# Shaping a minibinder against a RelE/StbE toxin

The target is a RelE/StbE family addiction module toxin from Spirochaetales, or possibly one domain of it. Its binding site combines a strand edge with neighbouring helices and loops.

Target sequence: MYTIKLTQIAAEFIAKLDNKSQQQVLQKIEVLKEYPLKVGKPLKGNLQDYRSIRAVGQRYRIIYQVKENEIEVIIVAVGIRRDGDKKRDIYELMKKYLKIGLLPQ

Starting 80-residue minibinder: MLEKLRKKAIKKANKLLKKYGAGRIFEENGKYYLEIYFKLSKEMGGETIKLFVIIDDAPEKKILKLVKKLIKAKKKNLNQ

Co-folded model of the target and the binder:
Amino acid sequence: MYTIKLTQIAAEFIAKLDNKSQQQVLQKIEVLKEYPLKVGKPLKGNLQDYRSIRAVGQRYRIIYQVKENEIEVIIVAVGIRRDGDKKRDIYELMKKYLKIGLLPQ
Amino acid sequence: MLEKLRKKAIKKANKLLKKYGAGRIFEENGKYYLEIYFKLSKEMGGETIKLFVIIDDAPEKKILKLVKKLIKAKKKNLNQ
Repeated sequence: MYTIKLTQIAAEFIAKLDNKSQQQVLQKIEVLKEYPLKVGKPLKGNLQDYRSIRAVGQRYRIIYQVKENEIEVIIVAVGIRRDGDKKRDIYELMKKYLKIGLLPQ
Repeated sequence: MLEKLRKKAIKKANKLLKKYGAGRIFEENGKYYLEIYFKLSKEMGGETIKLFVIIDDAPEKKILKLVKKLIKAKKKNLNQ
């Protein structure tokens, strides 16, 4: 089983969710303990080291990295999927975080 | 000197986490780890999920600030 670790950004977002959404996000994160490379989708481009899964239907994305040698999953960010919204969309925010060095390497 | 400030912030943060049953901070291999607890509802199994938060390169004021934010958010959800 993989150990789950959160960035500070991810932890803050999860903690602020309403109880119902939080429960569903936490349940999806638990799935990553067993099958982190079988579930979700790899991201592309400058986000190619990350994967994502959906939570609460299609409303949220859990962005994560798999460290296979350490048997770890790092939840890098959790956010809203708002295609076309450069300010709120989690993938646009991830590109910004990467550019300014807020993400673990 | 910065190491002493980090130890004080961690001790204070741990007291807050213990007071609210929200988690703990511990040291492993020279790095500090924050473990945050989330209780699932009965519909979701009722178990407590423990998640590690990476804090090993955060300055002392950010560690305490993060813990205060997390506790505030958890208290808000209790009052739903």

All structures and outcomes here are computed, not measured. Each variant is built on the running best and compared with it. Residues belong to the binder unless marked as the target's.

## Variant 1

Q: S41's backbone hydrogen-bonds to target Q23, V53 rests against target L6, Q8 and A11, and A58 grazes target Q8. What is the predicted outcome of S41A+V53K+A58Q?

A: Greatly impaired binding, so the starting design stays. K53 shifts to target T7 and Q8, and I54 loses its backbone bond to target L6. A charge in this largely nonpolar spot probably disturbs the strand pairing.

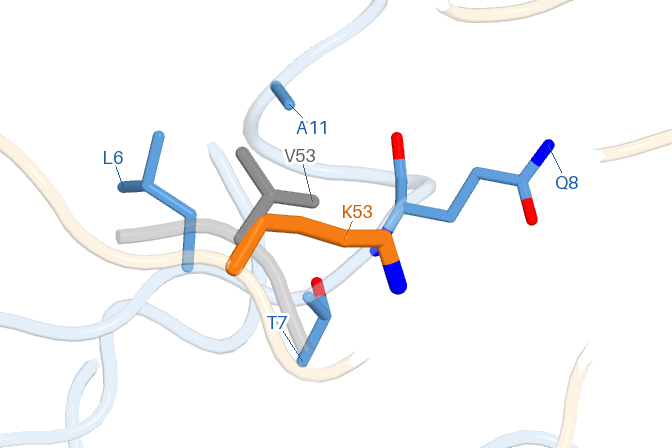
V53K beside target L6, T7, Q8 and A11, with the old side chain gray, the new orange and the target's residues blue. The close-ups each come from a single predicted structure, whose polar contacts are dashed; a bond that most other predictions lack is treated as absent in the text.

## Variant 2

Q: Loop residue M44 covers target Q23, Q24 and Q27, strand residue F52 meets target T3 and K5, and helical N77 bonds to the target's backbone at A15 and L17. Is M44L+F52Y+N77S predicted to attach better?

A: No, about as before. Y52 keeps the same partners, while L44 loses target Q24 and S77 bonds to target N19 instead. The asparagine's bonds appear dispensable.

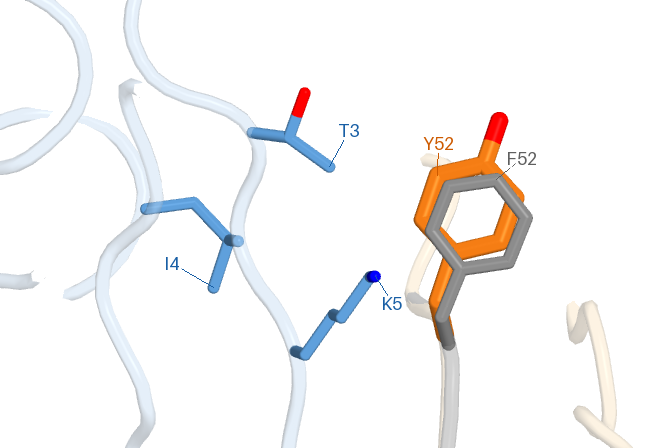
F52Y beside target T3, I4 and K5.

## Variant 3

Q: L40 touches target Q23 and L26, I55 skims target Q8, and A73 faces target A15 and K16. Does L40I+I55L+A73S tighten or loosen the modelled complex?

A: Neither; it is essentially unchanged. I40 adds target Q27, and S73 hydrogen-bonds to target A15 and Q22. Similar side-chain sizes probably preserve the fit.

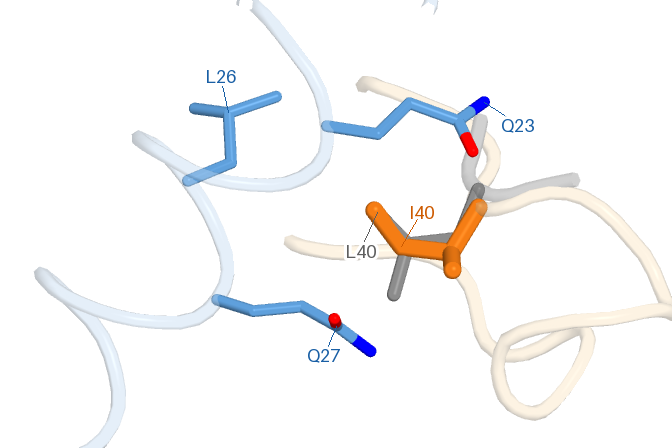
L40I with target Q23, L26 and Q27.

## Variant 4

Q: On the binder's strands, F38 contacts target I14, Q22 and L26, and L51 contacts target I4 and L6. N77 bonds to the target's backbone. Would F38Q+L51M+N77W be expected to bind more weakly or more strongly?

A: More weakly, most likely. Q38 bonds to target Q22 but leaves target I14, M51 trades target I4 for L26, and W77 loses the backbone bonds. Reduced nonpolar burial at position 38 is one plausible cause.

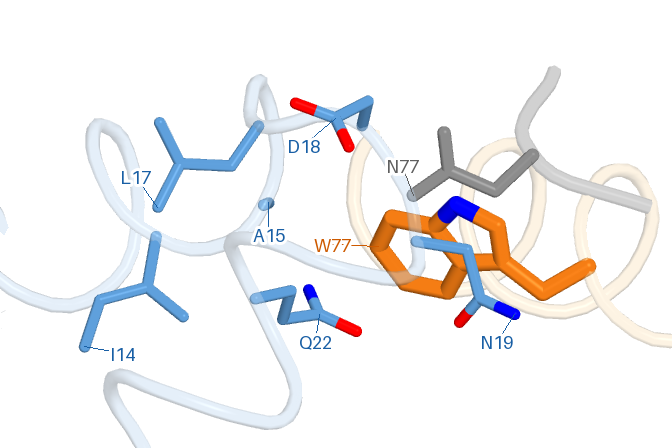
N77W near target A15, L17, N19 and Q22.

## Variant 5

Q: M44 lies across the target's helical glutamines, I55 brushes target Q8, and L70 touches target A11. For predicted binding, is M44N+I55S+L70F an upgrade or a downgrade?

A: A downgrade. N44 bonds to target Q23, F70 moves to target A15, and V53 loses target L6. The bulkier ring may nudge the binder out of place.

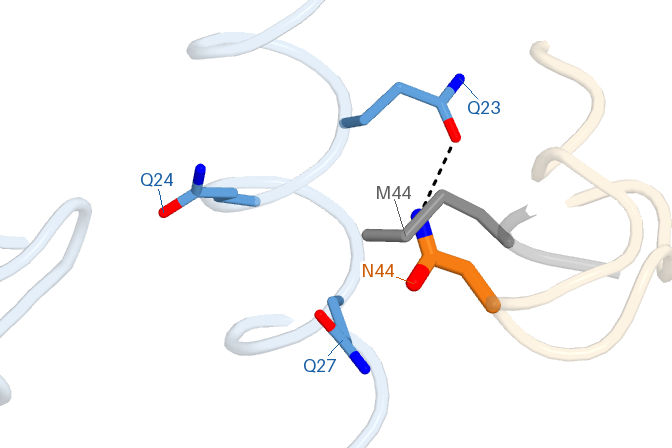
M44N against target Q23, Q24 and Q27.

## Variant 6

Q: K39's backbone bonds to target Q23, M44 covers the target's glutamines, and strand residue I54 nestles against target K5, L6 and I74. How does K39Y+M44K+I54V affect predicted binding?

A: It is roughly unchanged. K44 makes no lasting contact and V54 gives up its packing, but Y39 and V54 retain their backbone bonds. Those bonds may matter more than the lost contacts.

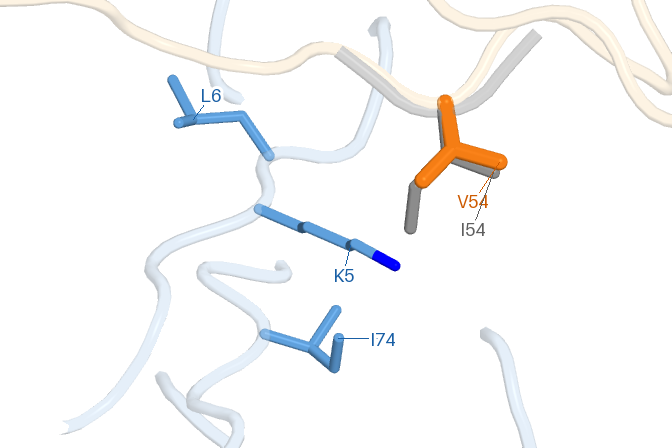
I54V beside target K5, L6 and I74.

## Variant 7

Q: Y33 hardly reaches target K5, I54 meets target K5, L6 and I74, and helical K69 forms a salt bridge with target E12. Does Y33E+I54L+K69E attach better in the model?

A: No, much as before. E33 gains a salt bridge to target K5, L54 keeps the backbone bonds, and E69 faces the like charge of target E12. The charge effects may cancel, or both may be small.

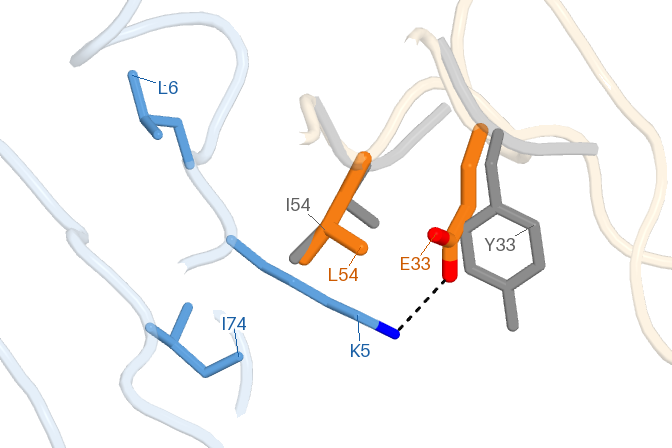
Y33E+I54L around target K5, L6 and I74.

## Variant 8

Q: M44 rests on the target's glutamines, strand residue I49 touches target E30, and N77 bonds to target A15 and L17. Does M44L+I49V+N77S tighten or loosen the computed complex?

A: Neither appreciably. L44 and V49 keep the same partners, and S77 bonds to target Q23. These positions seem tolerant of modest changes.

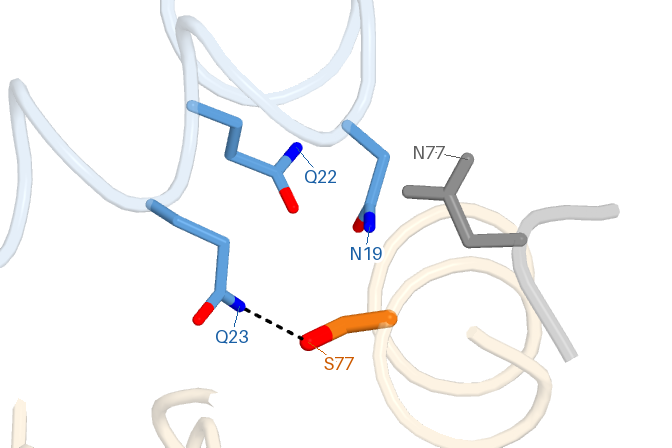
N77S near target N19, Q22 and Q23, with the old binder overlaid on the new pose.

## Variant 9

Q: F52, V53 and I54 run along the target's strand, the outer two making backbone bonds with target L6. Would F52Y+V53L+I54E be predicted to bind more weakly or more strongly?

A: More weakly, most likely. Y52 keeps only its backbone bond, L53 leaves target L6 and A11, and E54 almost disengages. Crowding at 53 or charge at 54 could loosen the pairing.

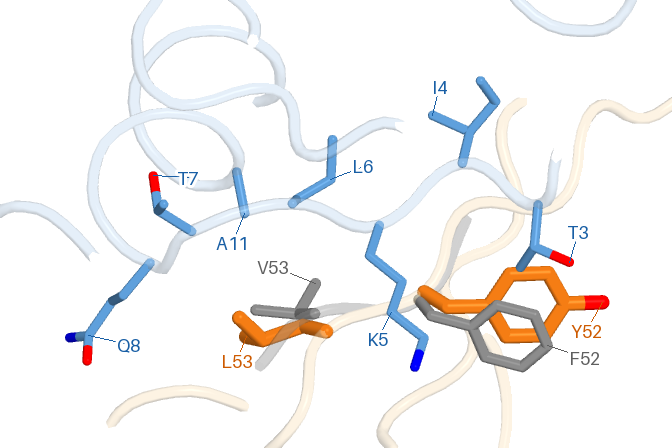
F52Y+V53L along target T3 to Q8 and A11.

## Variant 10

Q: F38 and L40 share target L26, while L51 lies against target I4 and L6. Is F38I+L40T+L51W a predicted upgrade or downgrade?

A: A downgrade. W51 reaches target L6, I14, L26 and I29 and bonds to target E30, but I38 retains only target L26 and T40 scarcely makes contact. The tryptophan apparently cannot compensate for its smaller neighbours, or is itself too bulky.

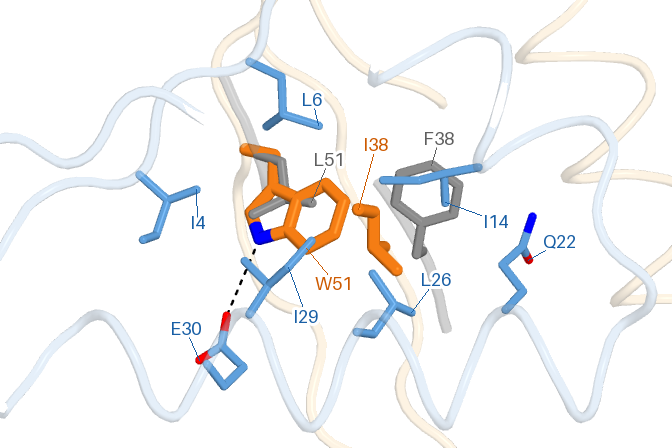
F38I+L51W among target L6, I14, L26, I29 and E30.

## Variant 11

Q: M44 covers the target's glutamines, I54 touches target K5, L6 and I74, and K69 pairs with target E12. What binding outcome is computed for M44L+I54M+K69L?

A: Improved binding, and this becomes the running best. M54 spans target K5, T7 and I74 with its backbone bonds intact, L69 lies against target E12, A15 and K16, and D57 gains a bond to target Q8. Since L44 also appears in neutral variants, flexible methionine at 54 or broader helix packing at 69 is the likelier cause.

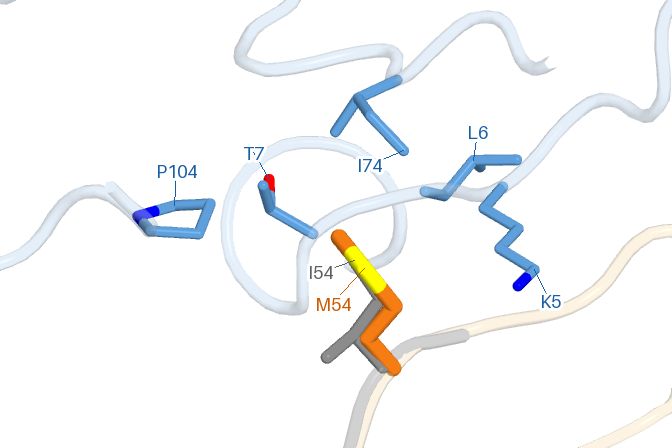
I54M with target K5, L6, T7, I74 and P104.

## Variant 12

Q: L40 touches target Q23, M54 pairs with the target's strand, and loop residue D57 bonds to target Q8. Is L40S+M54E+D57L expected to attach better?

A: No, far less well. All three positions lose most or all contact. Glutamate at 54 again accompanies lost backbone bonds, suggesting a poor fit beside nonpolar target I74, despite nearby target K5.

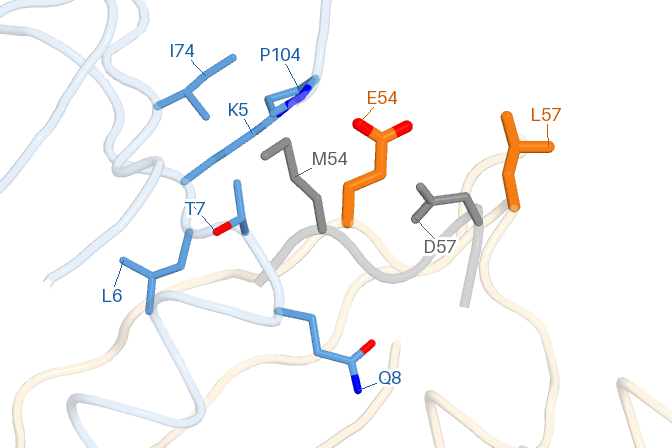
M54E+D57L near target K5 to Q8 and I74.

## Variant 13

Q: I49 contacts target L26 and E30, F52's ring meets target T3, and helical K76 grazes target N19. Does I49V+F52I+K76R tighten or loosen the modelled complex?

A: It tightens it, and all three replacements carry forward. V49 keeps its partners, I52 leans on target K5, R76 bonds to the backbone of target L17, and S41 gains a bond to target Q23. Arginine's reach and isoleucine's preference for strands may both help, though neither is tested alone.

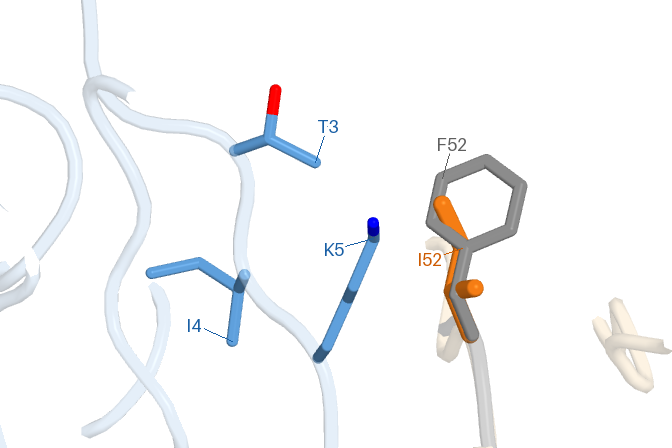
F52I beside target T3, I4 and K5.

## Variant 14

Q: I52 rests on target K5, N77 now only skims target N19 and Q23, and N79 has no stable partner. Would I52Y+N77S+N79K bind more weakly or more strongly in the model?

A: More weakly, most likely. Y52 keeps the same contacts, S77 and K79 remain peripheral, and S41 loses a bond to target Q23. These small shifts do not clearly explain the result.

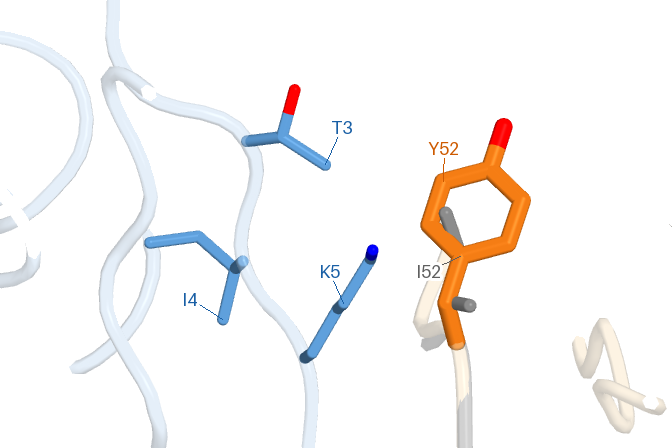
I52Y beside target T3, I4 and K5.

## Variant 15

Q: L51 bridges target L6 and L26, A58 brushes target Q8, and A73 sits against target A15. Is L51A+A58V+A73P an upgrade or a downgrade for predicted binding?

A: A downgrade. V58 settles on target Q8, but A51 nearly loses contact and P73 disengages. Alanine probably leaves a cavity, and proline may distort the helix.

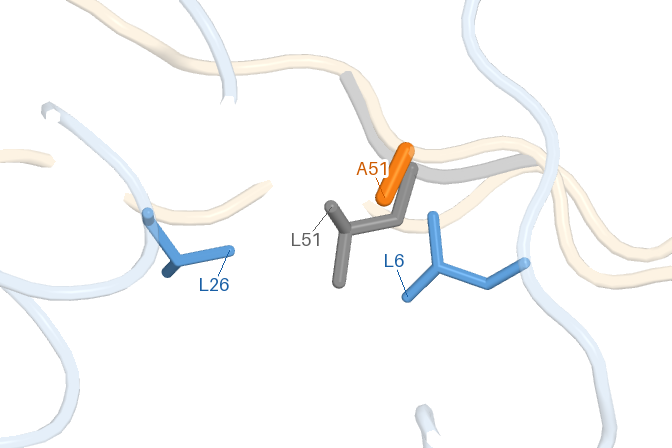
L51A with target L6 and L26.

## Variant 16

Q: L40 contacts target Q23 and Q27, M54 covers target K5, T7 and I74, and L70 lightly touches target A11 and A15. What is the predicted outcome of L40Q+M54W+L70F?

A: Greatly impaired binding. Q40 bonds to target Q23, and W54 keeps only its backbone bonds. F70 presses on target A11 and A15, while L69 loses target E12 and A15. The large rings may prevent close seating.

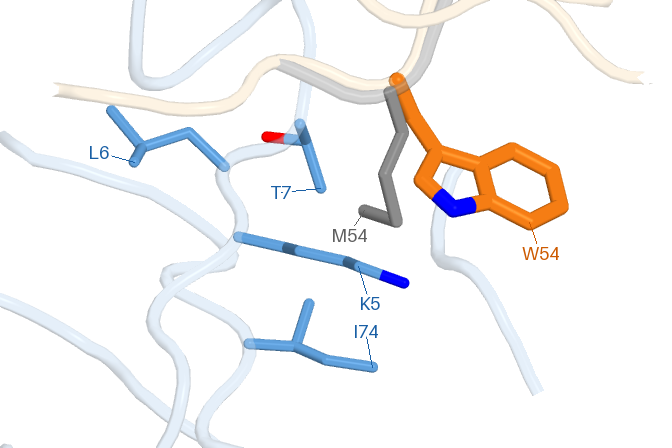
M54W beside target K5, L6, T7 and I74.

## What this target wants

The overall best is variant 13, carrying M44L+I49V+F52I+I54M+K69L+K76R. It is predicted to bind far better than the start, with a confidently modelled interface.

Final sequence: MLEKLRKKAIKKANKLLKKYGAGRIFEENGKYYLEIYFKLSKELGGETVKLIVMIDDAPEKKILKLVKLLIKAKKRNLNQ

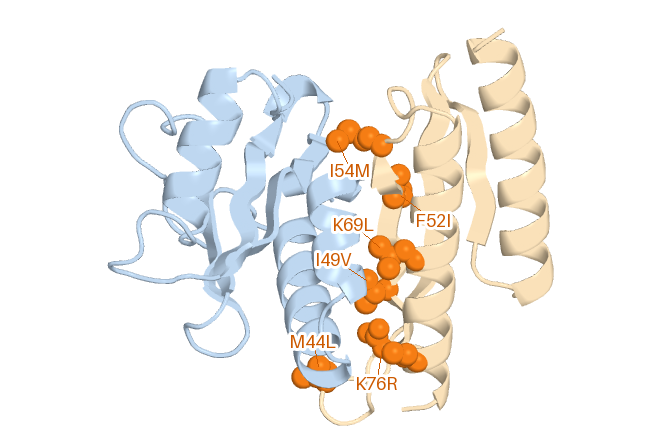
The final complex, with the target pale blue, the binder pale orange and side chains that differ from the start as orange spheres.

The predictions favor a binder strand whose positions 52 and 54 make backbone bonds with target L6. Its preferred side chains are nonpolar and moderate in size: L51, I52, V53 and M54. Beside it, they favor F38 and leucine or isoleucine at 40, facing the target helix that bears Q23 and L26. On the binder's helix, they favor L69 and a small residue at 73 against target A15, with R76 reaching the target's backbone. Positions 44 and 49 appear more forgiving.

Because replacements come in groups, individual blame is uncertain. Still, the predictions argue against lysine or leucine at 53, glutamate or tryptophan at 54, polar residues at 40, smaller residues at 38, large size changes at 51, phenylalanine at 70 and proline at 73.